Engineer: The target is a CRM domain-containing protein from Desulfurococcaceae, possibly just one domain of it: MRVDEEVHDKGIRERIKARIAGKTDLQLGKNGLTQGFIDEVKLRLEKHGVVKIRVLKSFRSNYTGDLEELAERIAGLSGGRVYEVRGFTITLVATPRREGEGRPG

The starting binder is a nanobody: EVQLVESGGGLVQPGGSLTLSCAASGFTFSDYNMAWYRQAPGKKRELVAGIYIGGSARYDDSVKGRFTISRDNAKNSVYLQMNSLRAEDTAVYYCARSRRLLNPGAVDVWGQGTLVTVSS

How does it sit?

Analyst: The structures and binding changes here are all computed, with none confirmed by measurement. Numbering runs sequentially along each chain, without an antibody scheme.

CDR1 and CDR2 meet the target strand from Arg81 to Val85, with hydrogen bonds from binder Asp31, Asn33, Gly54 and Ser56. Binder Tyr52, Arg58 and Leu102 cover an acidic patch formed by target Asp66, Glu68, Glu69 and Glu72.

Engineer: Take the binder mutations Asn33 to Pro, Ile53 to Arg and Arg100 to Asn. Asn33 hydrogen-bonds to the backbone of target Val82, Ile53 rests against target Tyr83, and Arg100 grazes target Glu72. Do they damage binding?

Analyst: They do; predicted binding suffers badly, and no reliable pose emerges. Proline cannot donate Asn33's hydrogen bond, which may contribute, but the three effects can't be separated.

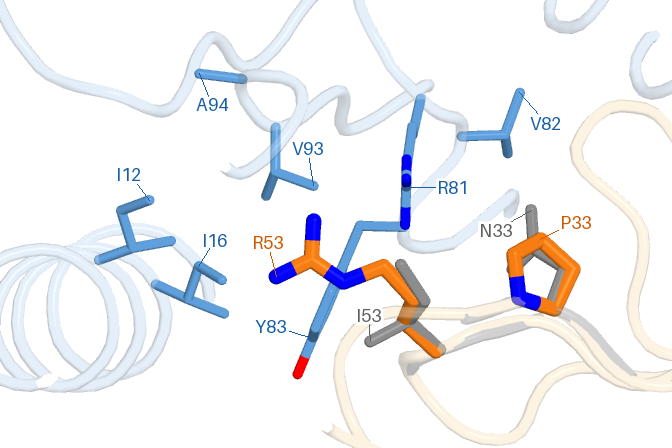
Ile53 to Arg and Asn33 to Pro, overlaid on the parent pose near target Arg81, Val82 and Tyr83, with old side chains gray, new ones orange and target residues blue. These views use one predicted model apiece and draw its polar contacts as dashes; a bond that most other predictions lack is treated as absent in the text.

Engineer: Binder Asn103 has no steady target contact. Is Asn103 to Thr predicted to improve on the parent sequence?

Analyst: Yes, an improvement, and it carries forward. Thr103 only brushes target Glu72, too little to explain the gain.

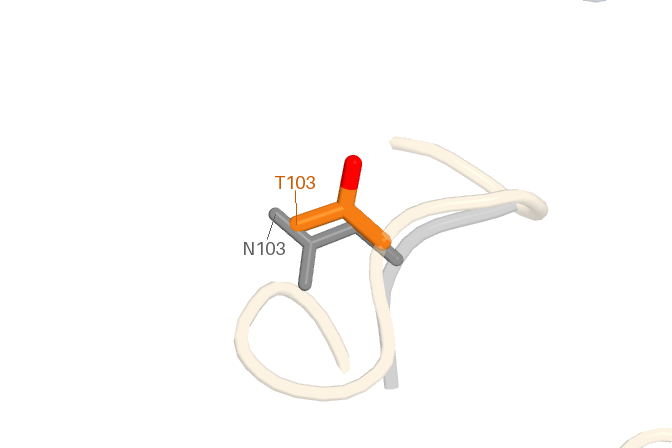
Asn103 to Thr, with no target residue close enough to draw.

Engineer: Do Tyr52 to Phe, Gly54 to Lys and Arg99 to Leu improve or worsen binding? Tyr52 lies against target Glu68, Glu72 and Val82, hydrogen-bonding to Glu72. Gly54 pairs backbones with target Tyr83, and Arg99 grazes target Glu99.

Analyst: They worsen it sharply in the prediction, leaving no dependable pose. One possibility is that lysine crowds the spot where the backbones meet.

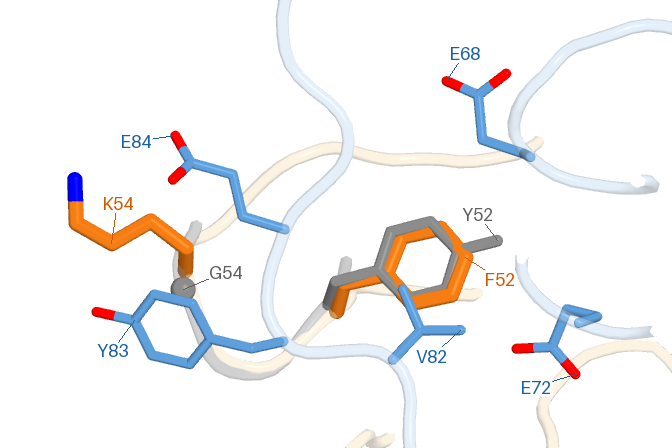
Tyr52 to Phe and Gly54 to Lys, beside target Glu68, Glu72 and Tyr83.

Engineer: Suppose we introduce Tyr52 to His and Arg58 to Gln. Both face the acidic patch, where Arg58 forms salt bridges with target Asp66 and Glu68. What happens?

Analyst: Predicted binding decreases steeply, and the binder can't be placed with confidence. A smaller ring and a lost positive charge plausibly loosen its hold on that patch.

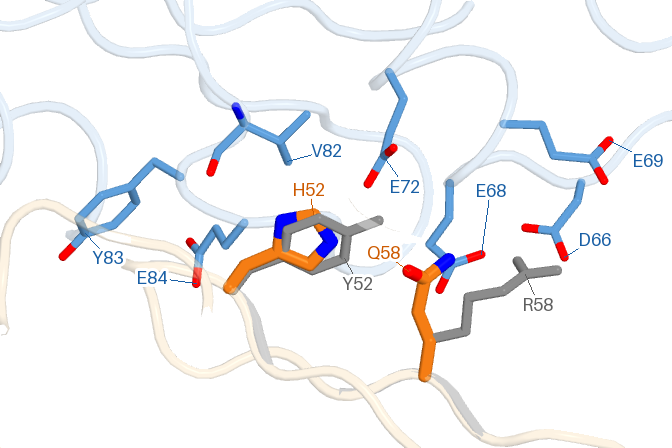
Tyr52 to His and Arg58 to Gln, overlaid on the parent pose near target Asp66, Glu68 and Glu72.

Engineer: Gly26 makes no lasting contact, and Arg100 skims target Glu72 and Gly76. Is a variant with Gly26 to Ile and Arg100 to Ile worth pursuing?

Analyst: No, it is predicted to bind far worse. Ile26 stays out of contact, while Ile100 meets target Arg81 in a shifted pose. Binder Asp31 loses target Pro96, and binder Tyr52 and Leu102 lose target Glu68, probably outweighing the new packing.

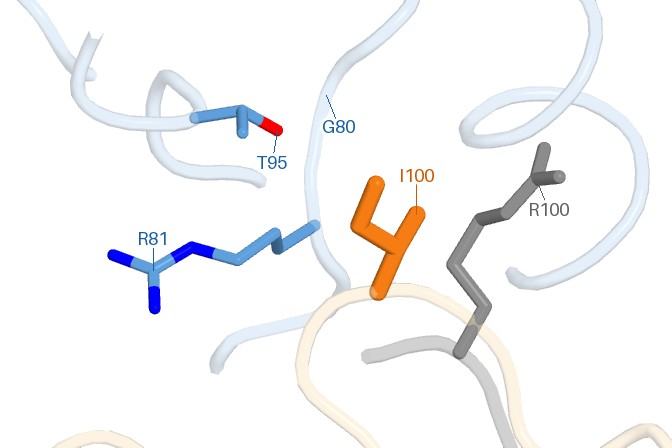
Arg100 to Ile near target Gly80, Arg81 and Thr95, with the parent laid onto the variant's pose.

Engineer: Asp31 bonds through its backbone to target Arg81 and touches target Pro96. Ile53 has packing and a backbone hydrogen bond with target Tyr83. Do Asp31 to Glu and Ile53 to Thr damage binding?

Analyst: They do; modelled binding suffers. Glu31 keeps the same contacts, and Thr53 touches target Tyr83 and bonds to target Arg81. Despite some new packing elsewhere, binder Tyr52 loses target Glu68 and binder Leu102 loses its backbone bond to target Glu72. A looser hold on that helix may be the cost.

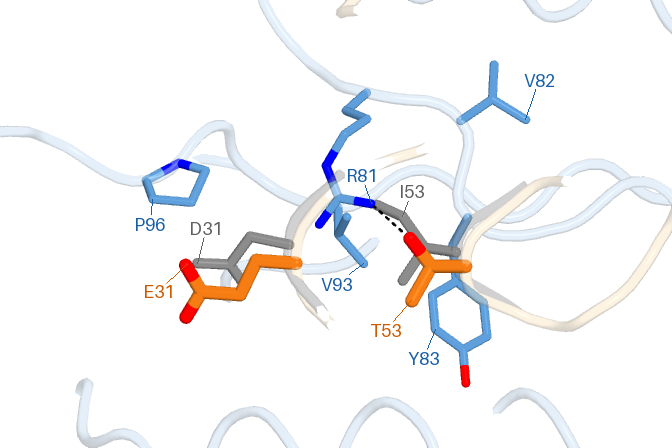
Asp31 to Glu and Ile53 to Thr, beside target Arg81, Tyr83 and Pro96.

Engineer: Would Tyr52 to Leu, Ser56 to Tyr and Leu101 to Glu improve on the parent sequence? Tyr52 and the Leu101 backbone hydrogen-bond to target Glu72, and Ser56 to the backbone of target Val85.

Analyst: No, a large predicted step backward, without a trustworthy pose. Losing the ring, replacing a small hydrogen-bonding residue and adding negative charge near an acidic helix could each hurt.

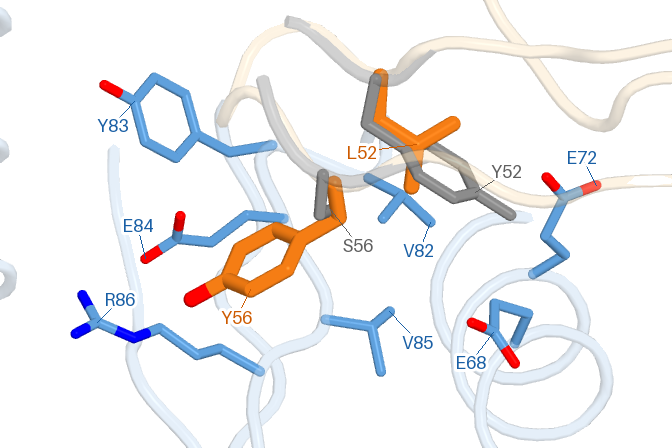
Tyr52 to Leu and Ser56 to Tyr, overlaid on the parent pose near target Glu72, Val82 and Val85.

Engineer: What about Tyr52 to Arg, Gly54 to Met and Arg58 to Gln? Tyr52 and Arg58 hold the acidic patch, and Gly54 the backbone of target Tyr83. Better or worse?

Analyst: Much worse in the prediction, with no settled pose. Arginine at 52 might seem suited to the target's glutamates, but any attraction apparently can't offset the combined changes in shape and contacts.

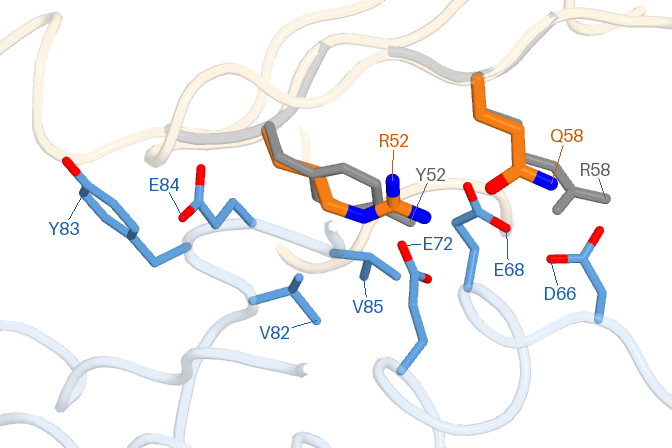
Tyr52 to Arg and Arg58 to Gln, overlaid on the parent pose near target Asp66, Glu68 and Glu72.

Engineer: Say we make Gly26 to Arg, Ser30 to Thr and Asn33 to His. Gly26 has no steady partner, Ser30 grazes target Arg13, and Asn33 bonds to target Val82. What happens?

Analyst: Predicted binding increases, and all three join the parent sequence. Arg26 and Thr30 make no stable contact, and His33 lightly touches target Arg81 and Val82. Binder Ser56 gains packing against target Glu84, which may help, though this variant can't assign credit to any one mutation.

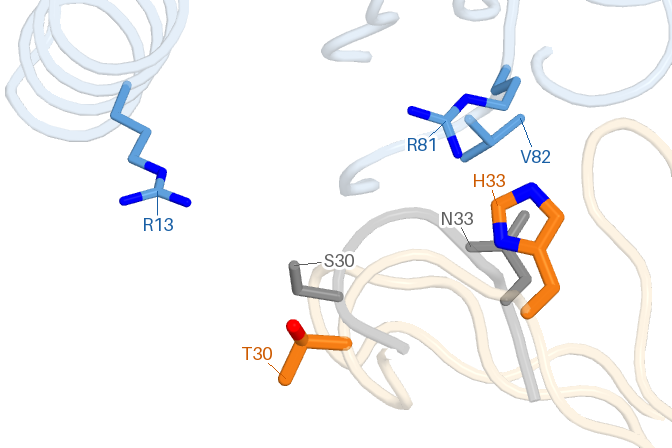
Asn33 to His and Ser30 to Thr, beside target Arg13, Arg81 and Val82.

Engineer: Arg100 now hydrogen-bonds to the backbones of target Ala75 and Gly80 and lies along target Gly79 and Arg81. Ile53 still meets target Tyr83. Is Ile53 to Gly with Arg100 to Asn worth pursuing?

Analyst: No, it is expected to bind far worse, and its pose is uncertain. Glycine has no side chain to pack, and asparagine is probably too short to reach those backbone oxygens.

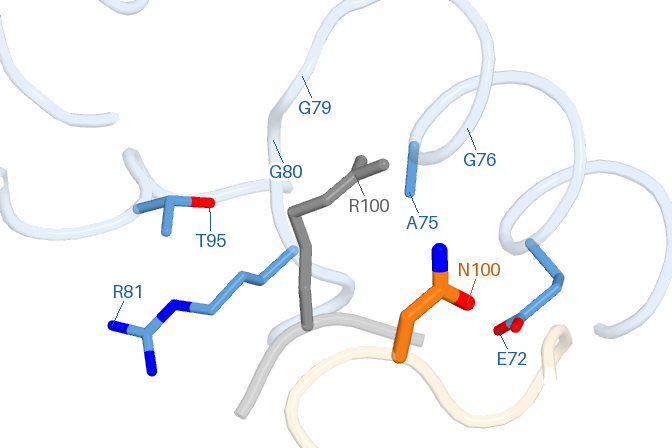
Arg100 to Asn, overlaid on the parent pose near target Ala75, Gly80 and Arg81.

Engineer: Do Thr30 to Ser, Asp31 to Ile and Arg100 to Asn damage binding? Thr30 has no steady contact, Asp31's backbone bonds to target Arg81, and Arg100 holds target Ala75 and Gly80.

Analyst: They do; computed binding suffers greatly. In a shifted pose, Ser30 brushes target Arg13, Ile31 meets target Asp9 and Pro96, and Asn100 meets target Glu72, which loses its bond to binder Leu102's backbone. Removing the arginine's anchorage may let the binder slide.

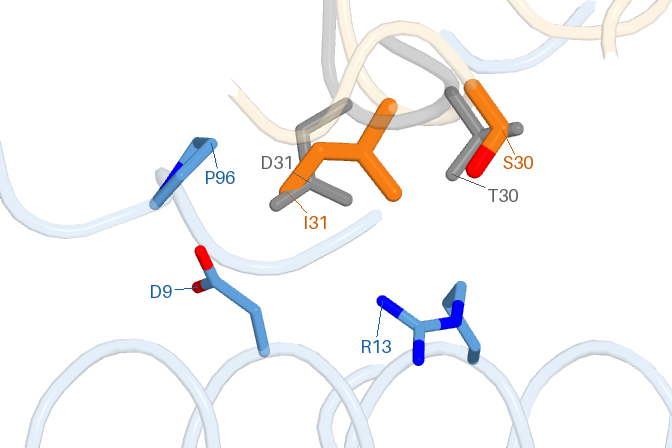
Asp31 to Ile and Thr30 to Ser near target Asp9, Arg13 and Pro96, with the parent laid onto the variant's pose.

Engineer: His33 grazes target Arg81 and Val82, Gly54 pairs with target Tyr83, and Thr103 brushes target Glu72. Would His33 to Glu, Gly54 to Ile and Thr103 to Arg be an improvement?

Analyst: No, a major predicted setback, with no credible pose. A branched side chain at 54 could obstruct the backbone pairing, though the other mutations may share the blame.

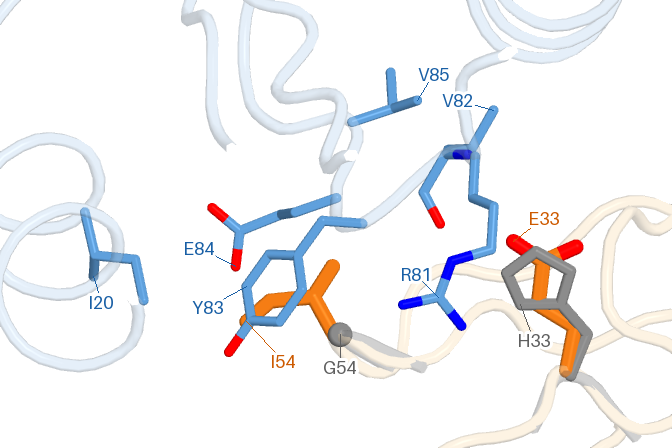
Gly54 to Ile and His33 to Glu, overlaid on the parent pose near target Arg81, Val82 and Tyr83.

Engineer: At those same contacts with the target strand, do His33 to Tyr and Gly54 to Tyr improve or worsen binding?

Analyst: They worsen predicted binding severely, and the placement is unresolved. Two bulky rings may not fit so close to the strand.

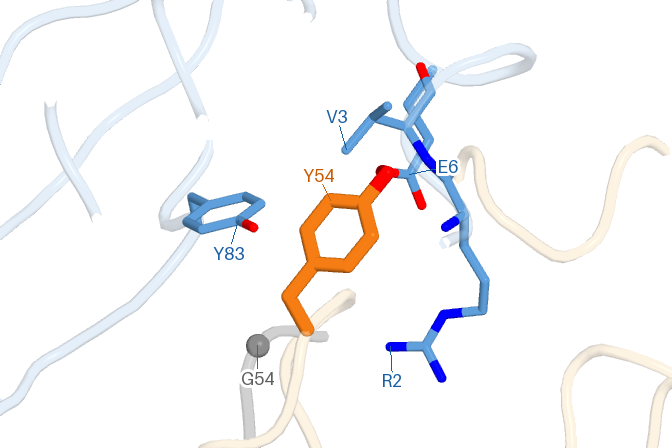
Gly54 to Tyr, with target Arg2, Val3, Glu6 and Tyr83.

Engineer: Suppose we introduce His33 to Thr, Ile53 to Ala and Ser56 to Gly. His33 skims target Arg81 and Val82, Ile53 meets target Tyr83, and Ser56 touches target Glu84 and bonds to target Val85. What happens?

Analyst: Predicted binding drops a long way, with no reliable pose. Trimming these side chains probably removes too much packing and hydrogen bonding along the strand.

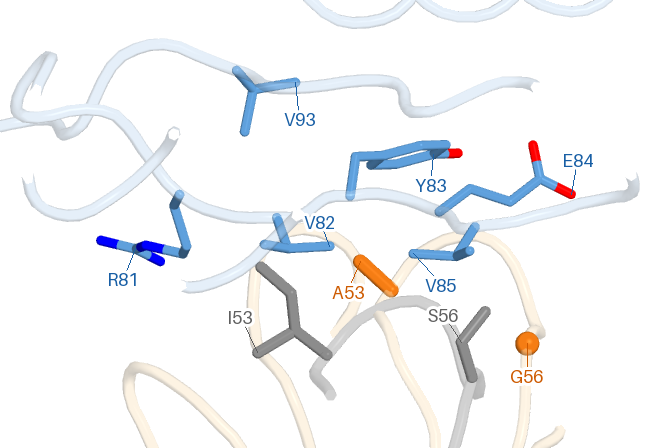
Ile53 to Ala and Ser56 to Gly, beside target Tyr83, Glu84 and Val85.

Engineer: His33 only lightly touches target Arg81 and Val82. Is reverting His33 to Asn worth pursuing?

Analyst: No, it is predicted to bind worse. Asn33 regains its hydrogen bond to the backbone of target Val82, so the contacts don't explain the decline. It does suggest that histidine contributes to the earlier gain.

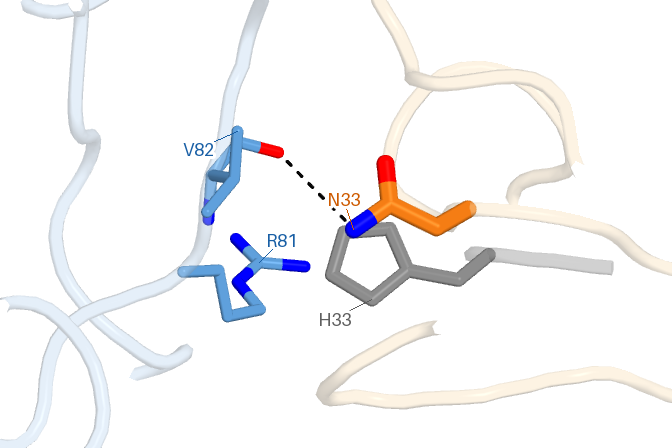
His33 to Asn, beside target Arg81 and Val82.

Engineer: Starting from those same light contacts, does His33 to Phe damage binding?

Analyst: It does; modelled binding suffers. Phe33 sits against target Arg81 and Val82, and binder Arg99 gains a backbone bond to target Arg81. The added contacts leave the loss unexplained.

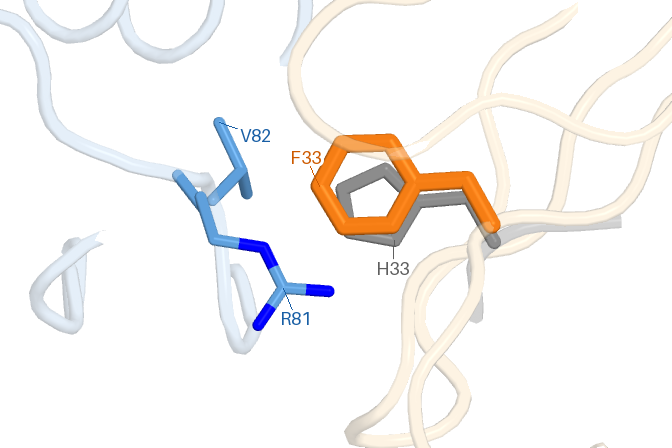
His33 to Phe, beside target Arg81 and Val82.

Engineer: Leu101 lies against target Glu72, Ala75 and Gly76. Is Leu101 to Thr an improvement on the parent sequence?

Analyst: No, a predicted step backward. Thr101 just reaches target Glu72. Leucine's longer, nonpolar side chain probably covers the helix's small residues better.

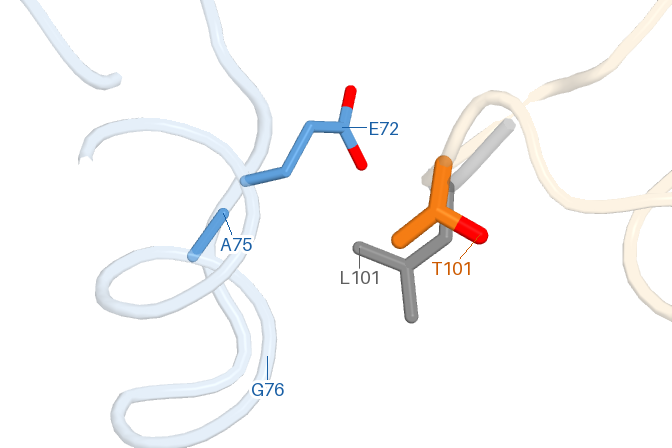
Leu101 to Thr, beside target Glu72, Ala75 and Gly76.

Engineer: Does His33 to Asn with Ala106 to Asp improve or worsen binding? His33 grazes target Arg81 and Val82, and Ala106 has no steady contact.

Analyst: It improves predicted binding, and both mutations carry forward. Asn33 bonds to the backbone of target Val82, while Asp106 finds no stable target partner. Since His33 to Asn alone does worse, the gain points to Asp106, at least alongside Asn33. It might influence CDR3's shape, but the contacts don't show how it helps.

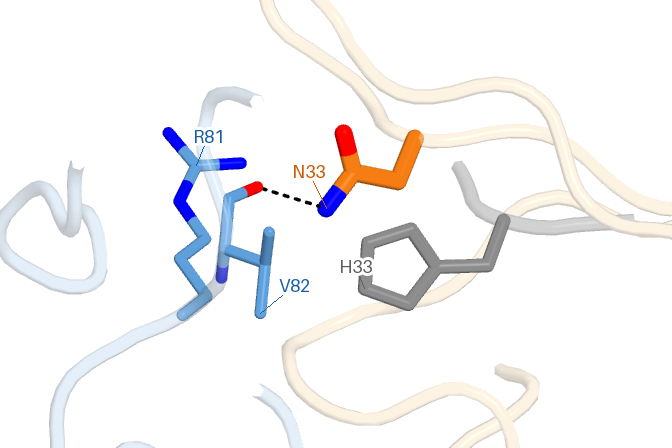
His33 to Asn, with target Arg81 and Val82.

Engineer: Tyr52 now touches target Glu72, Val82 and Tyr83, hydrogen-bonding to Glu72. Is Tyr52 to Phe alone worth pursuing?

Analyst: Not for binding; the prediction is about the same, so tyrosine stays. Phe52 rests against target Glu68, Glu72 and Val82, and binder Ile53 gains a backbone bond with target Tyr83. The ring seems to matter more than its hydroxyl. That makes Gly54 to Lys or Arg99 to Leu likelier causes of the earlier Phe52 variant's loss, although the parent sequence differs.

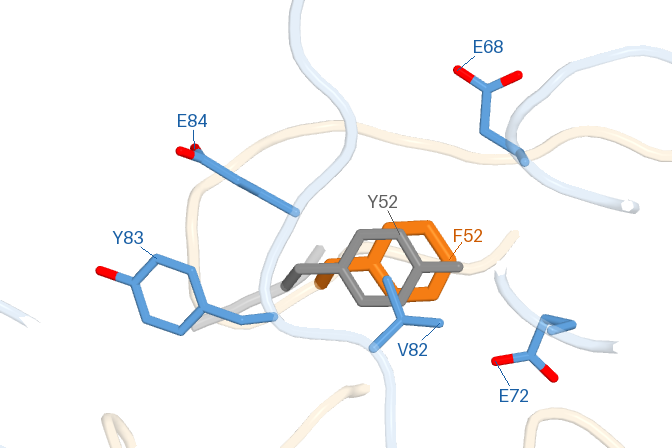
Tyr52 to Phe, beside target Glu68, Glu72, Val82 and Tyr83.

Engineer: Which design is best overall?

Analyst: The one carrying Gly26 to Arg, Ser30 to Thr, Asn103 to Thr and Ala106 to Asp. Its modelled interface is confident, and it is predicted to bind far better than the start: EVQLVESGGGLVQPGGSLTLSCAASRFTFTDYNMAWYRQAPGKKRELVAGIYIGGSARYDDSVKGRFTISRDNAKNSVYLQMNSLRAEDTAVYYCARSRRLLTPGDVDVWGQGTLVTVSS

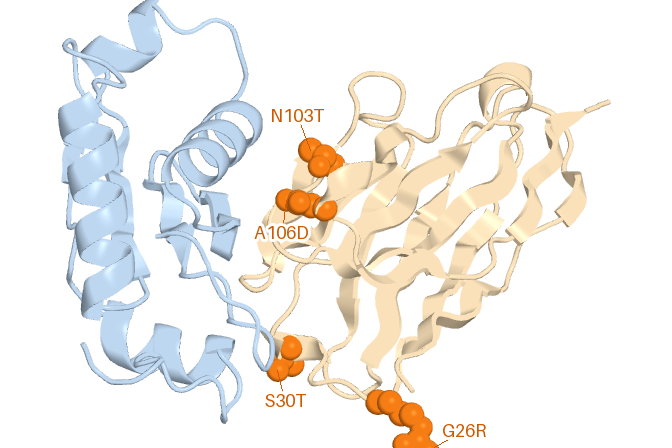
The final complex, with the target pale blue, the binder pale orange and side chains that differ from the start as orange spheres.

Engineer: What does this target want from a binder?

Analyst: The predictions favor a close fit along its strand. Binder Asp31 and Gly54 bond through their backbones to target Arg81 and Tyr83, nonpolar Ile53 covers that tyrosine, and small, polar Asn33 and Ser56 bond to the backbones of target Val82 and Val85.

Along the helix, they favor Tyr or Phe at binder position 52, positive Arg58 near the target's glutamates, and leucines at 101 and 102. Binder Arg100 supplies a long hydrogen-bond donor that reaches the backbones of target Ala75 and Gly80.

They disfavor threonine at 101 and phenylalanine at 33. Bulk at 54 and replacements of Ile53, Ser56, Arg58 or Arg100 also look risky, though that evidence comes only from combined mutations. The retained mutations all make little or no target contact, so the predictions favor preserving the central contacts and varying the loop positions around them.